Student: The target is CyaY, an iron-sulfur cluster assembly protein from Oceanospirillales. Where does the 91-residue minibinder sit on it?

Target sequence: MNESQYHDLLDDLMVAIEDAIEDAELDIDYETAAGILTLTCNDNTKVILSRQTPILQLWLAAKSGGFHFDFDAEKKQWIADSNGEEFMVVLNRCLSGQYGETVELSV

Starting binder: SNEEEIERIFEILLGKLRDIFIHYEPSEEALKKAEETANELVELVKNHPKIKKILKALLEVLKDWAEARPGDYYKKQVKVIEKAFEKLDKQ

Folding the sequences together gives this model.
Amino acid sequence: MNESQYHDLLDDLMVAIEDAIEDAELDIDYETAAGILTLTCNDNTKVILSRQTPILQLWLAAKSGGFHFDFDAEKKQWIADSNGEEFMVVLNRCLSGQYGETVELSV
Amino acid sequence: SNEEEIERIFEILLGKLRDIFIHYEPSEEALKKAEETANELVELVKNHPKIKKILKALLEVLKDWAEARPGDYYKKQVKVIEKAFEKLDKQ
Repeated sequence: MNESQYHDLLDDLMVAIEDAIEDAELDIDYETAAGILTLTCNDNTKVILSRQTPILQLWLAAKSGGFHFDFDAEKKQWIADSNGEEFMVVLNRCLSGQYGETVELSV
Repeated sequence: SNEEEIERIFEILLGKLRDIFIHYEPSEEALKKAEETANELVELVKNHPKIKKILKALLEVLKDWAEARPGDYYKKQVKVIEKAFEKLDKQ
């Protein structure tokens, strides 16, 4: 995967997450700037998705912790380097903890 | 473009700050590196309102995370970063 493909994958993922939040009608605000997606939950706590281009990783920062993901080209999924969990599973868990009720976004 | 270069440098510095904060062993050296990286981030973004806003959002996440940790090392580390980021409010 080259850097152009890496950024395209993350651009598409971030747009899909924004669309999923709108479709679910969640009280979660979002803003993307400098390739970073900031989510603000209904309690004003935040979740941040950022990029680490030199190592082609996706990073998630949340109240519960920080997580790093590698892209699995066979599964077409971002996979946590710590425990093998798929990115949307981790994101939904972090958001559910901060939003105060179950969040089940799908992209 | 110059904007794309700033965003690329911001990404690298943010990654360094995260690594120092989450993965580096607690030490006075790690505190000093966190302060230095935070100061570099501030100087980079002082004239970039949207990027400045992201940096402030990251500080909020770090404060929430550090409050849940035992001991006071990570709280000290966040306080060092917070103090460096106060410069953003004076610009």

Tutor: It lies across a face of strands and their adjoining loops. Binder helix 1 reaches target A34, I36, R51 to T53, W59 and H68, while helix 3 covers target E31, K46, I48 and A61 to K63. Every structure and effect on binding here comes from computation, not experiment. Each trial mutates the template, meaning the best design so far.

Student: Is binding preserved in the R18F variant?

Tutor: Preserved and greatly improved, by prediction. In helix 1, R18 rests against target W59 and H68 and hydrogen-bonds to H68. F18 gives up that bond but touches target W59, L60, A61 and G66, while binder D19 picks up W59 and a hydrogen bond to H68. A ring probably suits this largely nonpolar patch better than a flexible, charged chain. R18F enters the template.

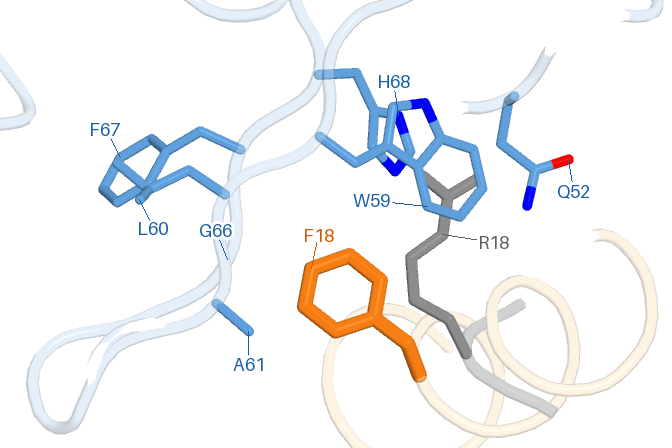
R18F near target W59, L60, A61, G66 and H68, with the old side chain gray, the new one orange and target residues blue. Throughout, dashed lines are the polar contacts of just the one model drawn; the text counts only contacts that most of the models share.

Student: How would binding shift if the binder took on I22F?

Tutor: It is predicted to strengthen. One turn along helix 1, I22 reaches only target G66, whereas F22 spreads over A61, G65 and G66. Binder F18 also gains target H68. Glycines leave the backbone exposed, which plausibly gives a flat ring somewhere to lie. I22F is carried forward.

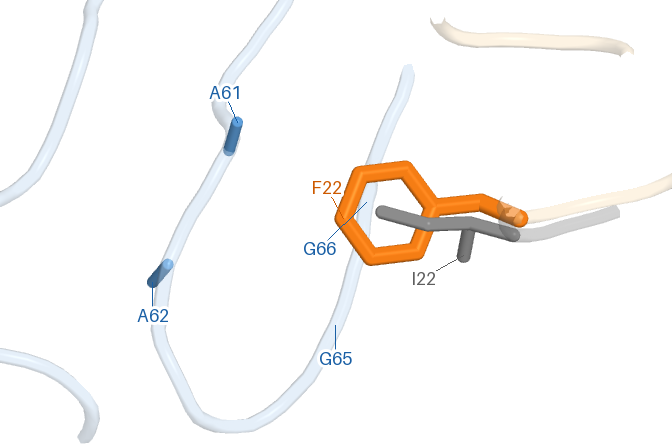
I22F beside target A61, G65 and G66.

Student: Does D19N enhance affinity over the template?

Tutor: No, predicted affinity is comparable. Aspartate and asparagine both lean on target W59 and hydrogen-bond to H68, so the negative charge seems dispensable. The template keeps D19.

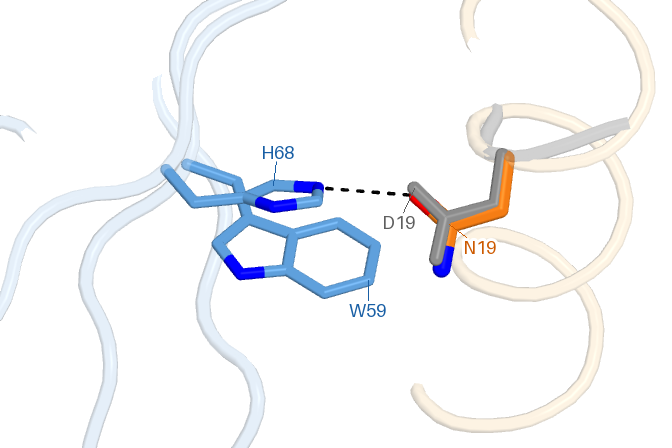
D19N with target W59 and H68.

Student: Could E7M, E11F and F22L together weaken the interaction?

Tutor: Yes, the modelled interaction is far weaker. All lie in helix 1. M7 touches target A34 as E7 does. F11 reaches target I36 but loses the glutamate's hydrogen bonds to the side chain and backbone of T53. L22 keeps only target G66, and binder F18 loses target L60, G66 and H68. Both the polar and the aromatic losses may matter, but this trial cannot divide the blame. None is kept.

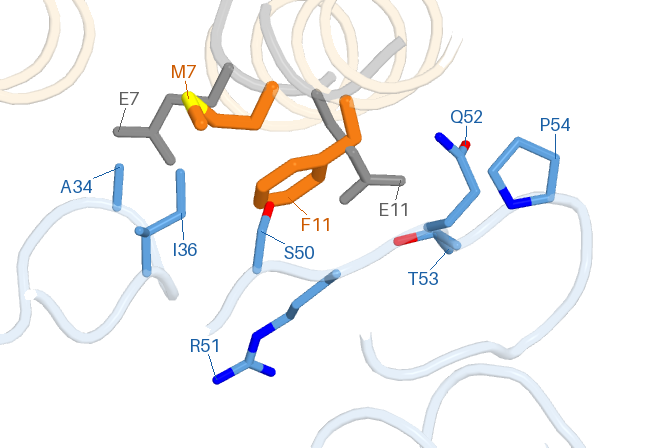
E11F and E7M near target A34, I36, R51, Q52 and T53.

Student: I'm curious whether E11F alone leaves the target bound more firmly.

Tutor: No, less firmly, according to the prediction. E11 fits against target R51, Q52 and T53. F11 touches target I36 and R51 and has a backbone hydrogen bond to Q52, but its ring cannot replace the bonds to T53. That loop apparently needs a polar partner, and E11 stays.

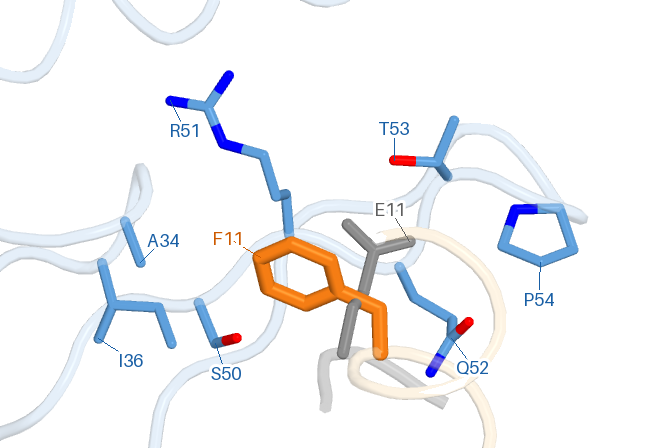
E11F among target I36, R51, Q52 and T53.

Student: What happens to binding if we go with I12F, K53Y and A57D?

Tutor: Predicted binding is roughly unchanged. In helix 1, I12 rests on target P54, whereas F12 only grazes Q52. In helix 3, Y53 loses the lysine's salt bridge to target E31, while D57 adds target T38 to the alanine's contact with K46. Losses and gains may cancel, or each may be small. The template stands.

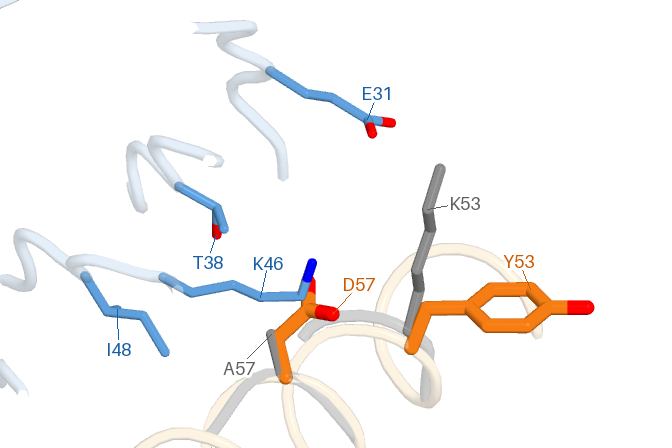
A57D and K53Y with target E31, T38 and K46.

Student: Is binding preserved with A57D by itself?

Tutor: Yes, it is expected to be essentially preserved. D57 again reaches target T38 and now forms a salt bridge with K46. The charges match, but the cost of taking water away from them may offset the attraction. The template keeps A57.

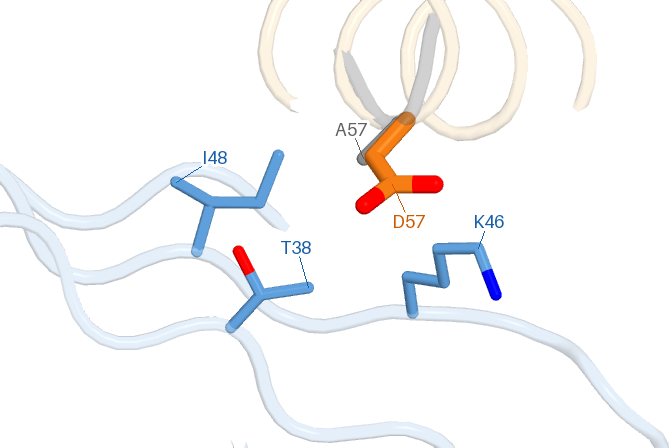
A57D next to target T38, K46 and I48.

Student: How would binding shift with G15Y, A57D and V61F?

Tutor: It is predicted to weaken sharply. G15 in helix 1 hardly meets the target, whereas Y15 presses on target Q52, I55 and W59. F61 in helix 3 has the same target neighbors as valine: K46, I48, A61 and A62. D57 pairs with target K46 but sits near the like-charged E31. Meanwhile, binder E11 loses its close fit to target Q52 and T53, and binder F18 loses target L60. Added bulk may disturb how the helices sit, though neither large residue is tested alone. All are dropped.

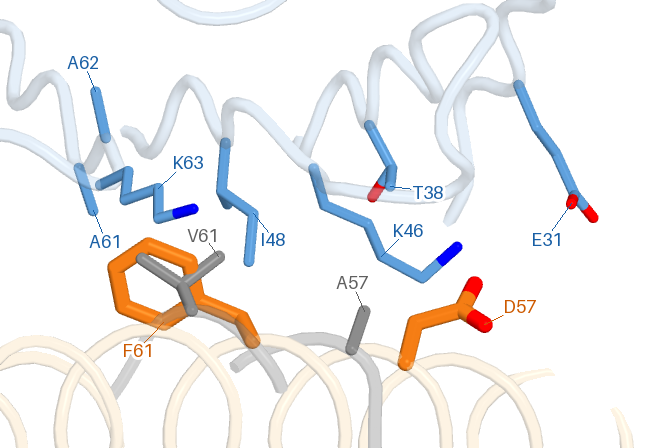
V61F and A57D near target E31, K46, I48, A61 and A62.

Student: Does the W65F variant show enhanced affinity?

Tutor: No, computed affinity is comparable. Binder W65, in helix 3, lies against the target loop at K63 and S64. F65 keeps those and adds target G65, so the smaller ring seems to serve equally well. The mutation is not adopted.

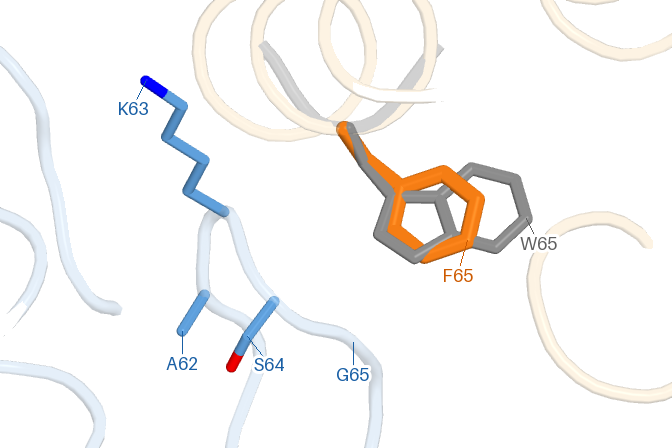
W65F beside target K63, S64 and G65.

Student: Could L58F weaken the interaction?

Tutor: Unlikely; it is predicted to stay similar. L58 in helix 3 touches target I48, and F58 extends to A61 as well. This nonpolar patch appears to accept either side chain, and the template is unchanged.

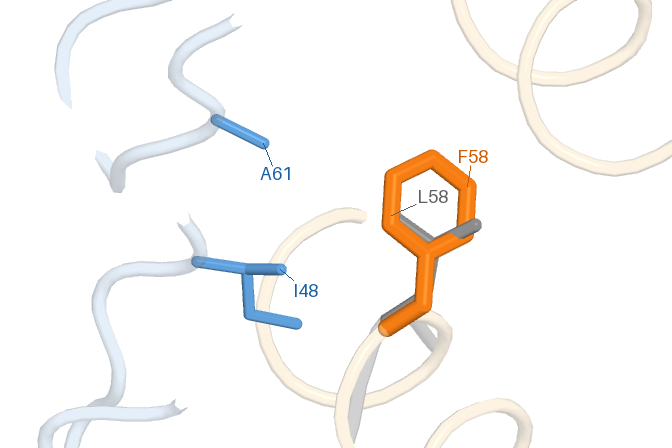
L58F with target I48 and A61.

Student: Do A57D, L58F and W65Y together leave the target bound more firmly?

Tutor: Yes, more firmly in the prediction. D57 adds target T38 and a salt bridge to K46, F58 adds target A61, and Y65 sits on target G65 instead of K63 and S64. Binder E60 no longer nestles against target K46. A57D and L58F each change little alone, and W65Y is not isolated, so the gain belongs to the set, perhaps through small improvements adding up along helix 3. All three enter the template.

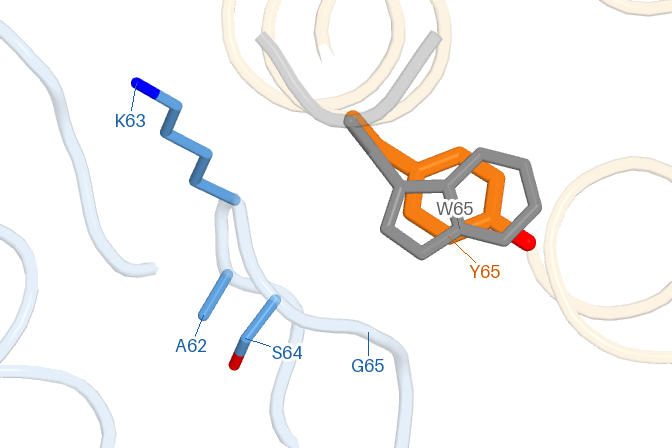
W65Y near target K63, S64 and G65.

Student: What happens if we go with I12V?

Tutor: Very little changes in modelled binding. The shorter V12 loses the isoleucine's contact with target P54 and merely brushes Q52, suggesting that this contact contributes little. I12 stays.

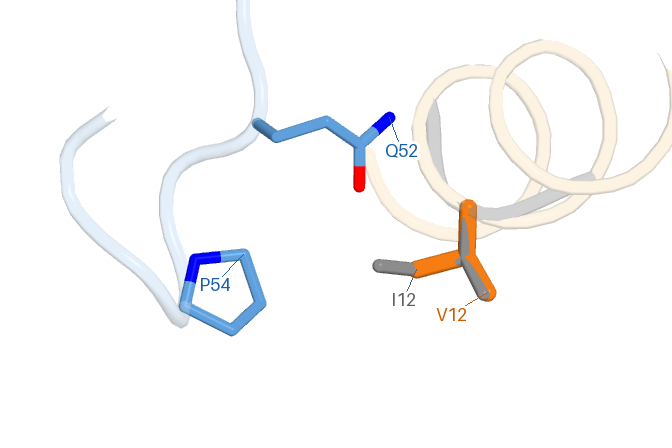
I12V with target Q52 and P54.

Student: Is binding preserved in the D64E variant?

Tutor: Yes, essentially preserved, by prediction. Either acid in helix 3 lies against target K63, and the extra length finds no new partner. The template keeps D64.

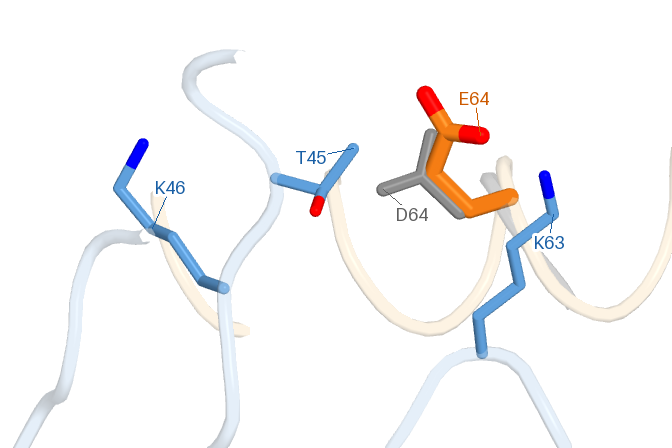
D64E near target T45, K46 and K63.

Student: How would binding shift with K16R?

Tutor: It is not expected to shift. Neither lysine nor arginine at this helix 1 position makes lasting contact with the target, and the charge is the same. K16 stays.

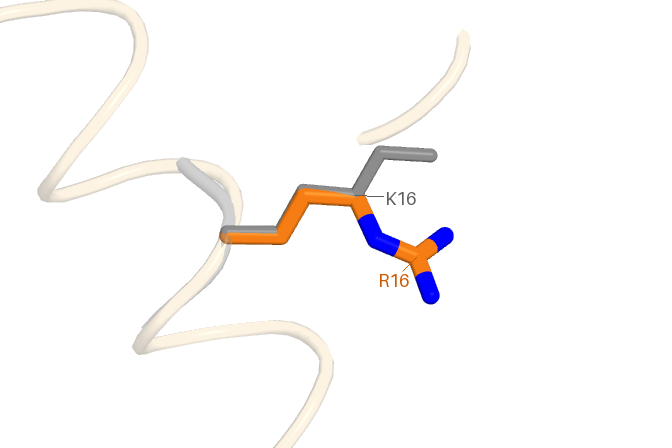
K16R, with no target residue close enough to be drawn.

Student: Does F22Y enhance affinity over the template?

Tutor: No, predicted affinity is comparable. Y22 covers target A61, G65 and G66 as F22 does, and adds a hydrogen bond to the backbone of target A62. That bond may only repay what the hydroxyl loses by leaving water. F22 is retained.

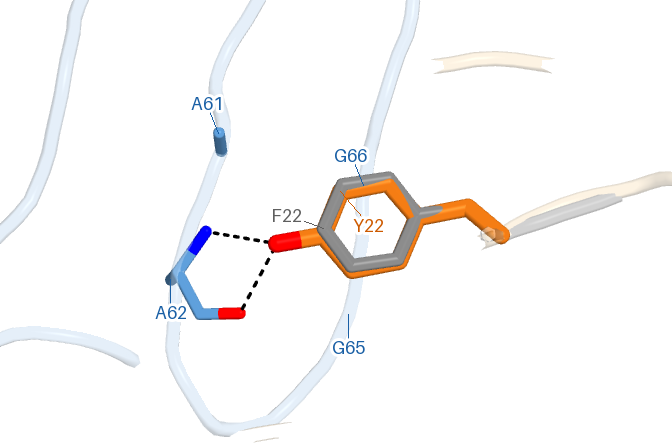
F22Y beside target A61, A62, G65 and G66.

Student: Could D19H weaken the interaction?

Tutor: Unlikely; modelled binding stays similar. H19 only skims target W59 and H68, losing the aspartate's hydrogen bond. Binder H23 switches its own hydrogen bond from the backbone of target G66 to H68, which may compensate, while binder F18 loses target F67. D19 stays.

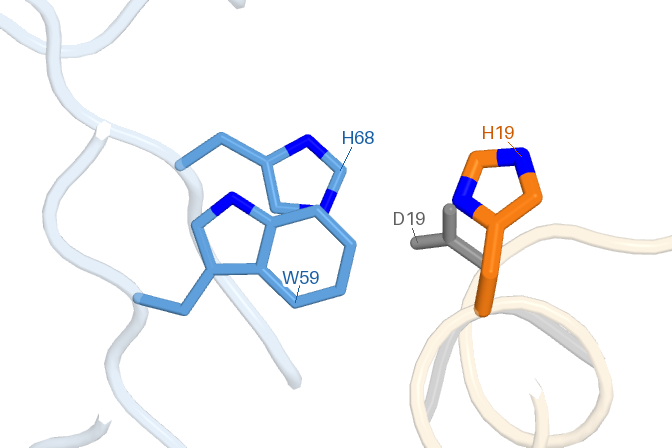
D19H with target W59 and H68.

Student: I'm curious whether D19N, N47G and Y65F leave the target bound more firmly.

Tutor: No, just as firmly, by prediction. N19 preserves the contact with target W59 and the bond to H68. Binder position 47, in a loop, has no stable contact with the target either way. F65 rests on target G65 as tyrosine does, hinting that the hydroxyl is optional. The template stands.

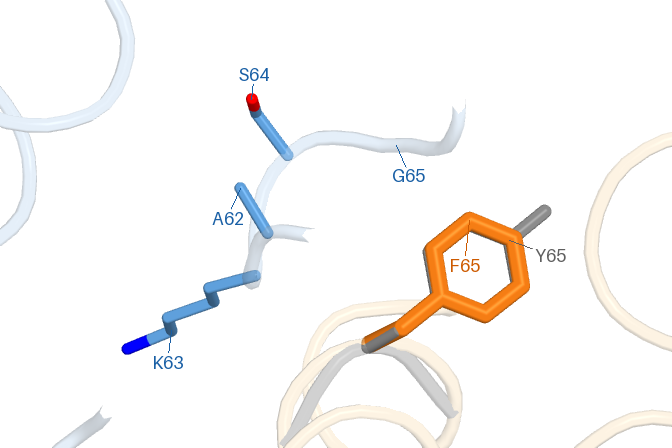
Y65F near target K63, S64 and G65.

Student: Which design is best overall?

Tutor: The template carrying R18F, I22F, A57D, L58F and W65Y. It is predicted to bind far better than the starting design, and its interface is modelled with confidence.

Final binder: SNEEEIERIFEILLGKLFDIFFHYEPSEEALKKAEETANELVELVKNHPKIKKILKDFLEVLKDYAEARPGDYYKKQVKVIEKAFEKLDKQ

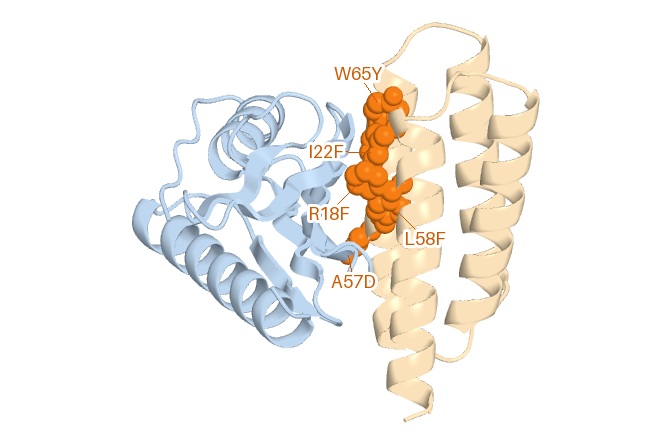
The whole final complex, with the target pale blue, the binder pale orange and side chains that differ from the start as orange spheres.

Student: So what does this target want from a binder?

Tutor: The predictions chiefly favor aromatic rings at binder positions 18 and 22, covering target W59 to A61 and G65 to H68. Phenylalanine suits both, and tyrosine does as well at 22. They also favor keeping binder E11, which hydrogen-bonds to target T53.

On helix 3, they favor D57, F58 and Y65 as a set: an acid by target K46, a nonpolar ring over I48 and A61, and another ring on target G65, where phenylalanine seems acceptable too. Binder positions 12, 16, 19 and 64 tolerate the mutations tried, and an extra hydrogen bond or salt bridge does not by itself promise a gain.

The predictions argue against replacing binder E11 with a nonpolar ring. More tentatively, since these mutations appear only in combinations, they argue against shrinking binder F22 to leucine or putting bulky rings in place of binder G15 and V61.